The binder covered a long, largely hydrophobic helical face of a helix-turn-helix domain protein from Flavobacteriales, together with a preceding loop that offered exposed backbone and charged side chains.

Target sequence: MSQELIATNFKQLRETMGFTQQKMAEYLGCSREEISYYENENREIPLLLLEKAADLFGVELSDFFNTENAVGIRIAYRANDYAAEDLHEIARFKRIVKNYQRVNRLMARVK

Starting 73-residue minibinder: PPAWMVALGDLLTAGQIALDAPKDRKKKIKTAQDKLDEFKEVLKSQNLDNDPAQKTLAESLESFLNFLSKKFQ

The predicted pose of the binder on its target:
Amino acid sequence: MSQELIATNFKQLRETMGFTQQKMAEYLGCSREEISYYENENREIPLLLLEKAADLFGVELSDFFNTENAVGIRIAYRANDYAAEDLHEIARFKRIVKNYQRVNRLMARVK
Amino acid sequence: PPAWMVALGDLLTAGQIALDAPKDRKKKIKTAQDKLDEFKEVLKSQNLDNDPAQKTLAESLESFLNFLSKKFQ
Repeated sequence: MSQELIATNFKQLRETMGFTQQKMAEYLGCSREEISYYENENREIPLLLLEKAADLFGVELSDFFNTENAVGIRIAYRANDYAAEDLHEIARFKRIVKNYQRVNRLMARVK
Repeated sequence: PPAWMVALGDLLTAGQIALDAPKDRKKKIKTAQDKLDEFKEVLKSQNLDNDPAQKTLAESLESFLNFLSKKFQ
């Protein structure tokens, strides 16, 4: 498993969404320095934190292991409008969207 | 797909539009709130309004829209 790929995708998604390292750290419950370590491949991102990030970004956990851009065209939002404490509400909503998309795909397969 | 899933899809789309809005955010939040009301009515029409999973889902989406409404009052 390439930590380089995970770190690259994590950083790319954070930057595309417009989050500073500090805001991401507050959401994940870690330090900004830890985010820097994860993004520079000095430390592996814990799976639990990667799952929390996936909810916030509106992507699947598996998207961190792909070489292609994991960010959908319209998943970005105006990060400057939101404080770090707001991100838990946003992540919960994005998780509902992800679950709906999964059910839709499953129902299309059955039909 | 079932009518409740179509209504849910419309609601989620409206919610994402309100979350991402560069302008007219209050109007887009109101649109999403209207879609929530429509979703609840569709659930009632399909006898799903008291199903625990659907009830929890509607409550979670209402909580999110209330968060947006208070944030951008």

The binder's first and third helices lay against target Ile90, Phe93, Ile96, Val97 and Tyr100, while the end of its first helix and the start of its second met the region from target Tyr77 to Tyr82. All structures and binding changes described here were computed, and none was checked by experiment. Each mutant was built on and compared with the baseline, the best design up to that point.

## Mutant 1: G15R/R25E

Binder Gly15 only grazed target Phe93. Binder Arg25 formed a salt bridge with target Asp81 and a hydrogen bond to Tyr82, but lay near the like-charged Arg78. Predicted binding was greatly reduced, and the complex could not be modelled with confidence. Arginine may have been too large for the space beside Phe93, or glutamate may have been repelled by Asp81.

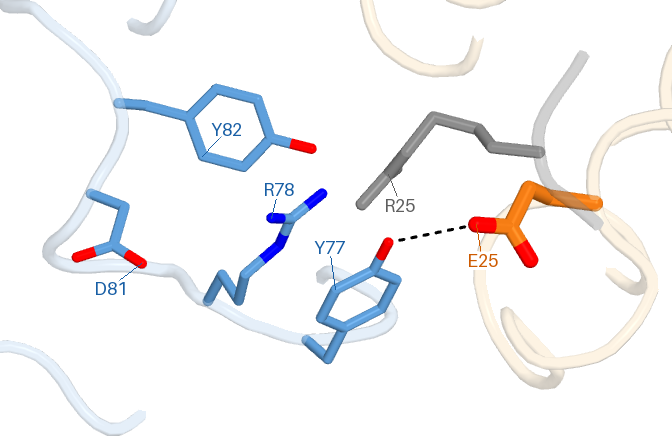
R25E near target Tyr77, Arg78, Asp81 and Tyr82, with the old side chain gray, the new one orange and target residues blue. Each close-up shows one of several predicted models, with close polar atoms joined by dashes; the discussion ignores those that don't recur across predictions.

## Mutant 2: P1K/L61A

Binder Pro1 brushed target Lys111, and Leu61, in the third helix, rested on target Phe93 and Ile96. Predicted binding was essentially unchanged, so the baseline stayed. Lys1 hydrogen-bonded to target Asn104, while Ala61 made no lasting contact and binder Leu57 lost Ile96. Either Leu61 contributed little or the new bond offset the lost packing.

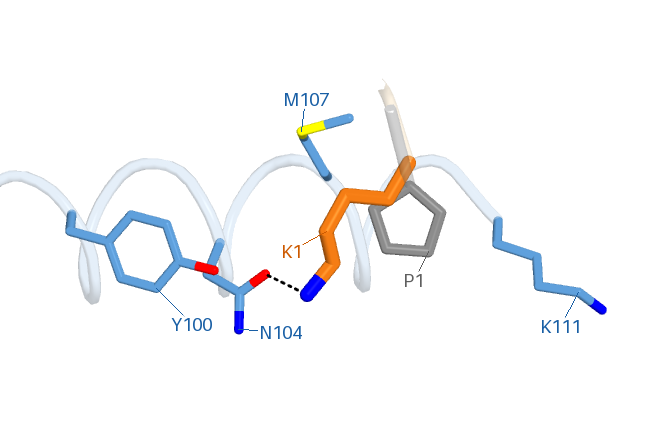
P1K with target Tyr100, Asn104, Met107 and Lys111.

## Mutant 3: Q16R/R25M

Binder Gln16, in the first helix, lay against target Phe93, and Arg25 sat among target Arg78, Asp81 and Tyr82. The pair improved predicted binding and became the baseline.

Arg16 kept Phe93 and also reached target Ile73 and Val97, probably using its long aliphatic stem as a hydrophobic surface. Met25 gave up the salt bridge and hydrogen bond but packed against Arg78 without charge repulsion. Nearby, binder Leu19 gained target Ile75 and Phe93, and Asp20 bonded to the backbone of target Ala76. Either mutation could have supplied the benefit.

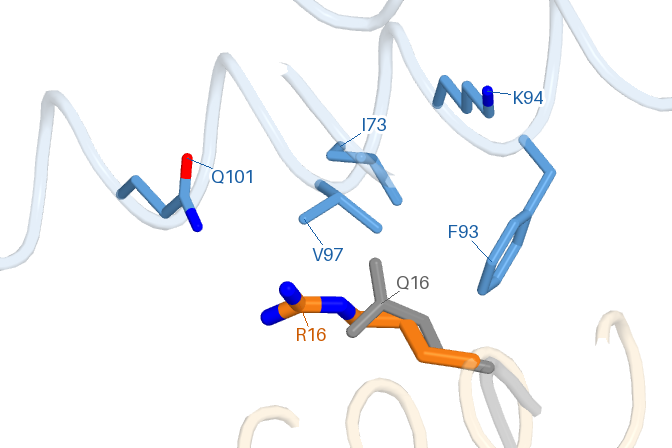
Q16R with target Ile73, Phe93, Lys94, Val97 and Gln101.

## Mutant 4: K23E/A32G

Binder Lys23, in the loop after the first helix, had marginal contact with target Arg78, and Ala32, in the second helix, had no regular partner. Predicted binding was reduced. Neither new residue engaged the target. Binder Arg16 lost Ile73 and Leu19 lost Tyr82, although new polar contacts appeared, including a salt bridge from binder Asp20 to target Arg74. Glycine may have loosened the helix, but the contacts gave no clear explanation.

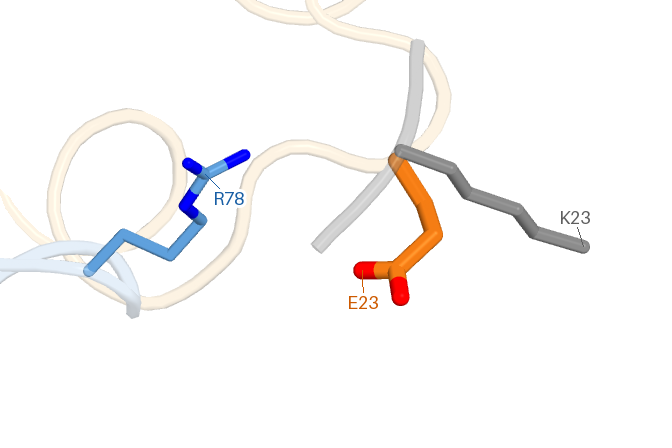
K23E beside target Arg78.

## Mutant 5: L12K/D20N

Binder Leu12 nestled among target Phe93, Ile96, Val97 and Tyr100. Binder Asp20 lay against target Ile75 and Tyr77 and hydrogen-bonded to the backbone of Ala76, Tyr77 and Arg78. Predicted binding fell sharply, with no reliable placement of the binder. Burying lysine's charge in a hydrophobic patch was probably costly, and asparagine may also have disturbed the loop bonds.

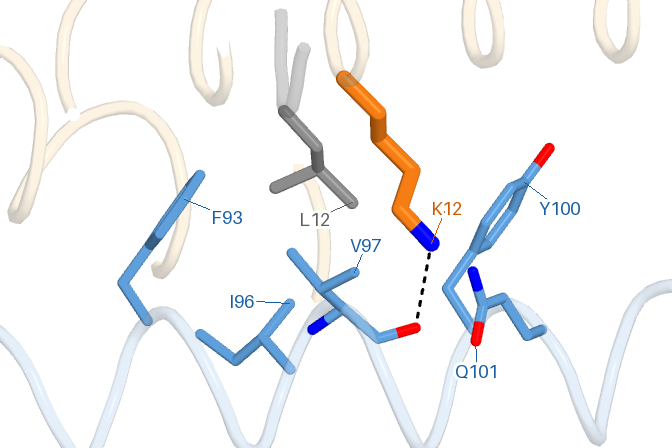
L12K among target Phe93, Ile96, Val97, Tyr100 and Gln101.

## Mutant 6: G9Y/L57F

Binder Gly9, in the first helix, made glancing contact with target Tyr100, and Leu57, in the third, leaned on target Ile96. This mutant showed a large reduction in predicted binding, and its position on the target was uncertain. Either new ring could have crowded the closely packed helices.

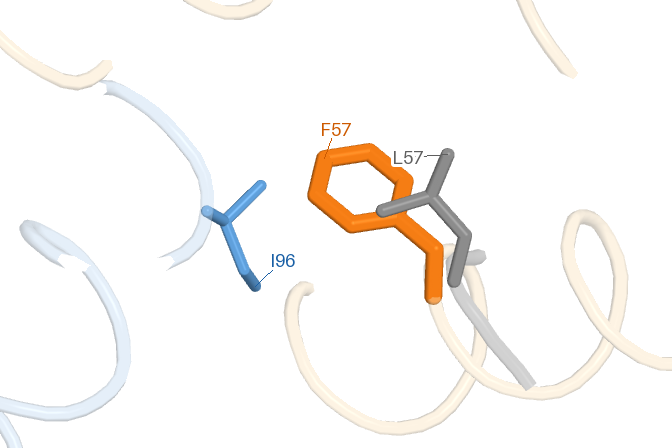
L57F beside target Ile96, with the mutant laid onto the baseline's pose.

## Mutant 7: M5F/L19I

Binder Met5 lay across target Tyr100, Val103 and Met107, with a backbone hydrogen bond to Tyr100. Binder Leu19 touched target Ile75, Tyr82, Ile90 and Phe93, its backbone bonding to Tyr82. Predicted binding was improved, and both mutations were carried forward.

Phe5 kept methionine's contacts and added target Asn104. Ile19 stopped packing against Tyr82 but retained the hydrogen bond and its other partners. Binder Phe64 gained target Glu89 and Ile90, while Pro2 lost Met107. The broad ring and branched side chain may have seated the binder more snugly, though their effects were not separated.

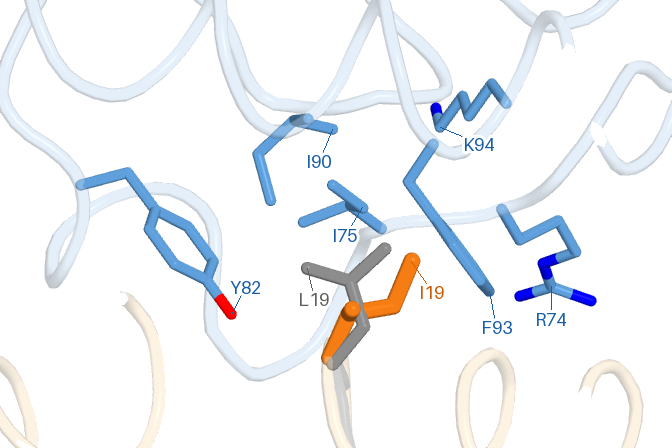
L19I with target Arg74, Ile75, Tyr82, Ile90, Phe93 and Lys94.

## Mutant 8: F5A/G15R

Binder Phe5 covered target Tyr100, Val103, Asn104 and Met107, while Gly15 skimmed target Phe93. The mutations greatly reduced predicted binding and left no trustworthy model of the complex. Alanine would have uncovered much of the Tyr100 patch. G15R had also been in mutant 1, which suggested little room at position 15, but it was never tested alone.

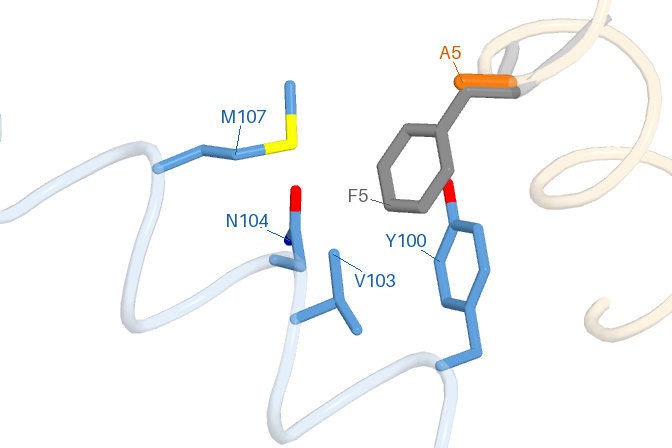
F5A with target Tyr100, Val103, Asn104 and Met107, with the mutant laid onto the baseline's pose.

## Mutant 9: F5Y/F64V

Binder Phe5 occupied the Tyr100 patch, and Phe64, in the third helix, spanned target Glu89, Ile90 and Phe93. Predicted binding was reduced. Tyr5 preserved the packing and added hydrogen bonds to target Asn104 and the Tyr100 backbone. Val64 reached only Phe93, and binder Pro22 lost its backbone bond to target Arg78. Lost coverage at position 64 plausibly outweighed the added bonds.

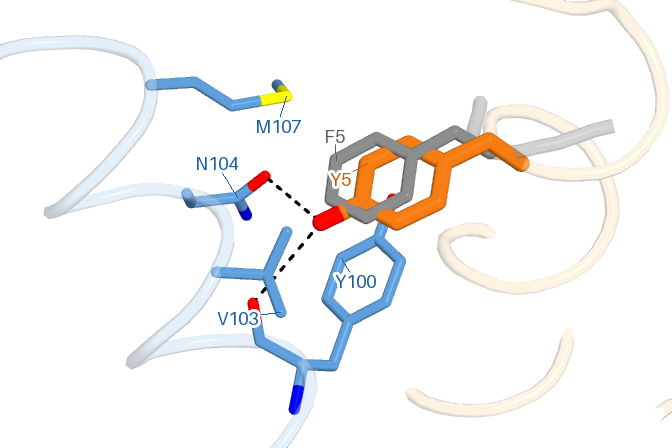
F5Y with target Tyr100, Val103, Asn104 and Met107.

## Mutant 10: F5M/I19M

Binder Phe5 sat on the Tyr100 patch, and Ile19 fitted among target Ile75, Ile90 and Phe93. With methionine at both sites, predicted binding was about the same, and the baseline was retained. Met5 lost only target Asn104, while Met19 traded Ile75 for Lys94 and kept the backbone bond to Tyr82. Both sites appeared to accept more than one sizeable hydrophobic side chain.

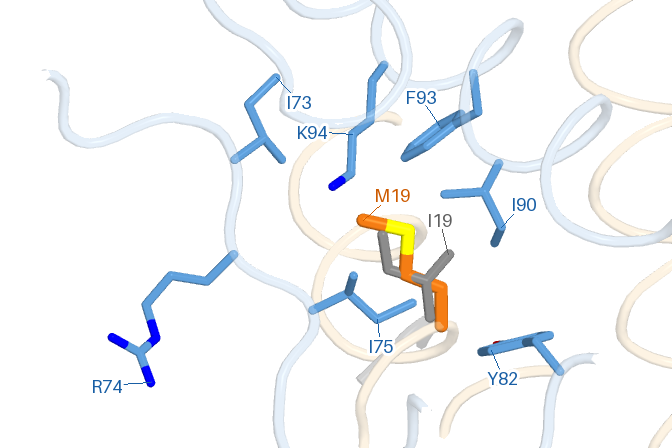
I19M with target Ile75, Tyr82, Ile90, Phe93, Lys94 and neighbouring residues.

## Mutant 11: A21L/F64A

The backbone of binder Ala21, in the loop, hydrogen-bonded to target Arg78, and Phe64 covered target Glu89, Ile90 and Phe93. A steep reduction in predicted binding followed, and no dependable pose emerged. As in mutant 9, shrinking position 64 probably left a gap, although Leu21 could also have distorted the loop.

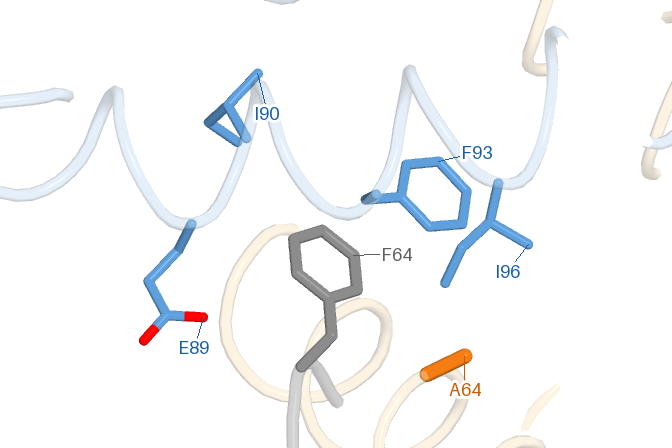
F64A with target Glu89, Ile90, Phe93 and Ile96, with the mutant laid onto the baseline's pose.

## Mutant 12: F5M/D20V

Binder Phe5 rested on the Tyr100 patch, while Asp20 bonded to the target backbone from Ala76 to Arg78. Predicted binding was greatly reduced. Met5 made the same contacts as in mutant 10. Val20 touched target Arg74 and Ile75 but formed no hydrogen bonds, and binder Ile19 lost Ile90. Because F5M had been tolerated in mutant 10, D20V was the likelier cause: a nonpolar side chain cannot pair with backbone amides as a carboxylate can.

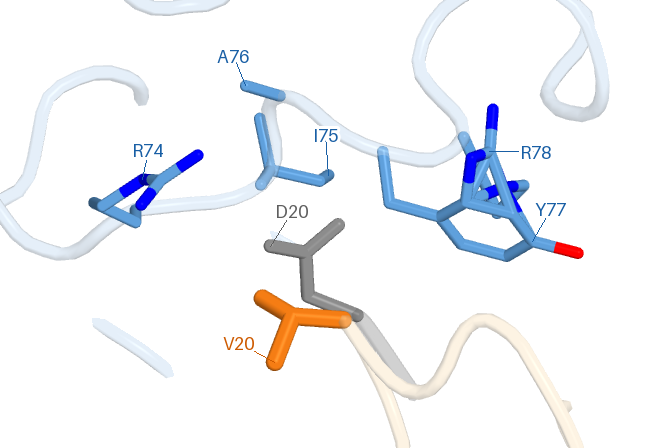
D20V along target Arg74, Ile75, Ala76, Tyr77 and Arg78.

## Mutant 13: L12F/L61Y

Binder Leu12 and Leu61 both contacted target Phe93 and Ile96, with Leu12 extending to Val97 and Tyr100. The aromatic replacements reduced predicted binding severely, and the binder could not be placed convincingly. Enlarging side chains that shared one patch probably overfilled it, though either alone might have been responsible.

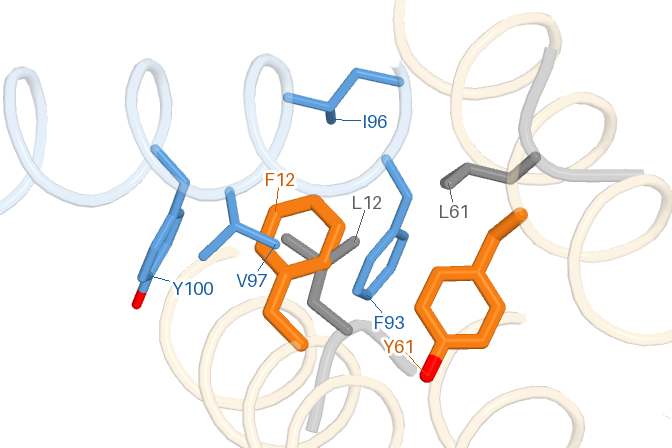
L12F/L61Y with target Phe93, Ile96, Val97 and Tyr100.

## Mutant 14: I19L/D20N

Binder Ile19 touched target Ile75, Ile90 and Phe93 and bonded to Tyr82, next to Asp20 and its hold on the target loop. Predicted binding was again greatly reduced.

Leu19 retained only Ile90 and Phe93. Asn20 bonded instead to the backbone of target Arg74 and Ile75, and binder Ala21, Pro22 and Met25 all lost Arg78. Leucine had served at position 19 in earlier baselines, which pointed toward D20N. Replacing a charged acceptor with a neutral amide may have shifted the pairing along the loop.

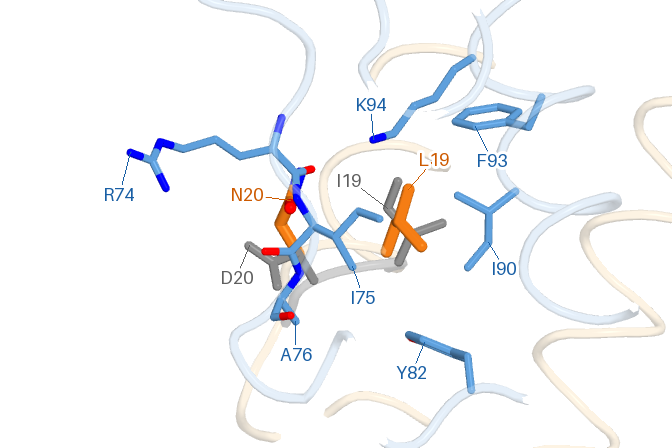
I19L/D20N with target Arg74, Ile75, Ala76, Tyr82, Ile90, Phe93 and Lys94.

## Mutant 15: F5D/A21R

Binder Phe5 spread from target Tyr100 to Met107, and the Ala21 backbone bonded to target Arg78. The charged replacements brought a large reduction in predicted binding. Asp5 kept only Tyr100, Arg21 had no stable contact, and binder Asp20 lost Tyr77 and its packing against Ala76. Aspartate was probably too short and polar for its patch, while arginine may have been repelled by Arg78.

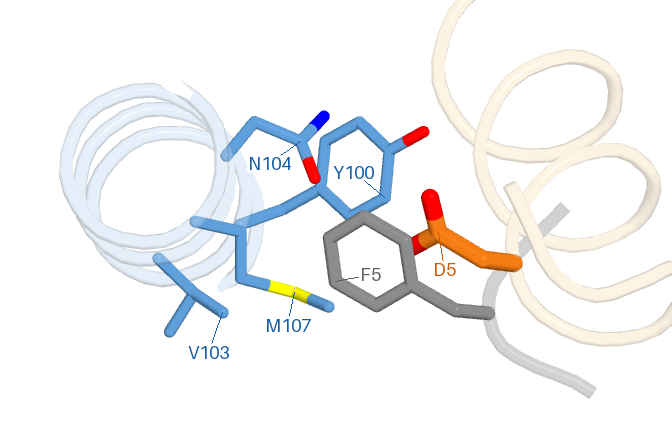
F5D with target Tyr100, Val103, Asn104 and Met107.

## Mutant 16: L12Y/M25W

Binder Leu12 filled the space among target Phe93, Ile96, Val97 and Tyr100, and Met25 lay against target Arg78. Predicted binding dropped substantially. Trp25 added target Asp81 and Tyr82, but Tyr12 lost Phe93, binder Arg16 lost Val97, and both Leu57 and Leu61 lost Ile96. This pattern suggested that tyrosine wedged the helices apart, although a cost from tryptophan could not be excluded.

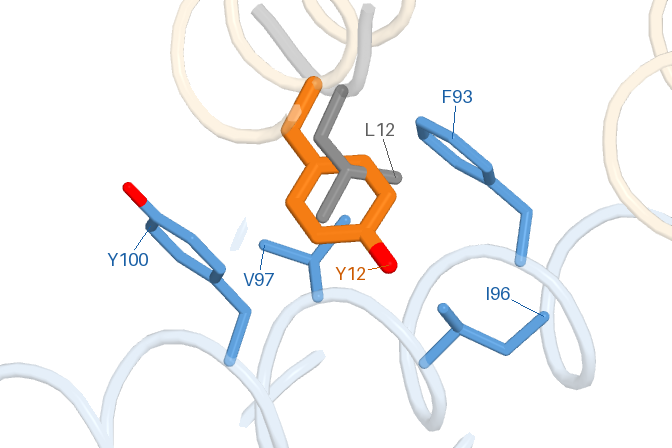
L12Y with target Phe93, Ile96, Val97 and Tyr100.

## The resulting design

Mutant 7 was the best overall. It carried M5F/Q16R/L19I/R25M, with improved predicted binding over the start and a confidently modelled interface.

Final sequence: PPAWFVALGDLLTAGRIAIDAPKDMKKKIKTAQDKLDEFKEVLKSQNLDNDPAQKTLAESLESFLNFLSKKFQ

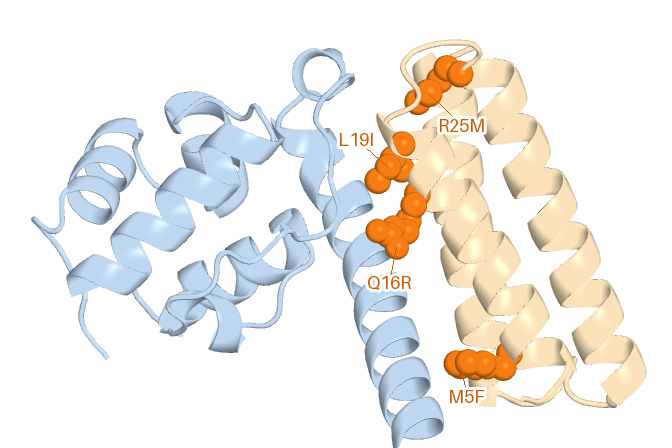
The final complex, with the target pale blue, the binder pale orange and side chains that differ from the start as orange spheres.

## What the target wants

Along the target's helical face, the predictions favored hydrophobic side chains of matched size: leucine at binder position 12, phenylalanine at 64, phenylalanine or methionine at 5, and isoleucine or a similar residue at 19. Arginine at 16 extended this coverage toward target Ile73. At the target loop they favored aspartate at 20 to bind the backbone, alanine and proline after it, and methionine at 25 against Arg78. Binder Phe67, Lys71 and Phe72 covered the region from target Asp81 to Glu89, including a Lys71 salt bridge to Asp86, but were never varied.

Since all mutations came in pairs, the cautions are inferences. The predictions argued against replacing Asp20, shrinking Phe64, putting a small or charged residue at 5, or putting a charge or ring at 12. They also disfavored bulk at Gly9, Gly15 and Ala21, and aromatic rings at Leu57 and Leu61.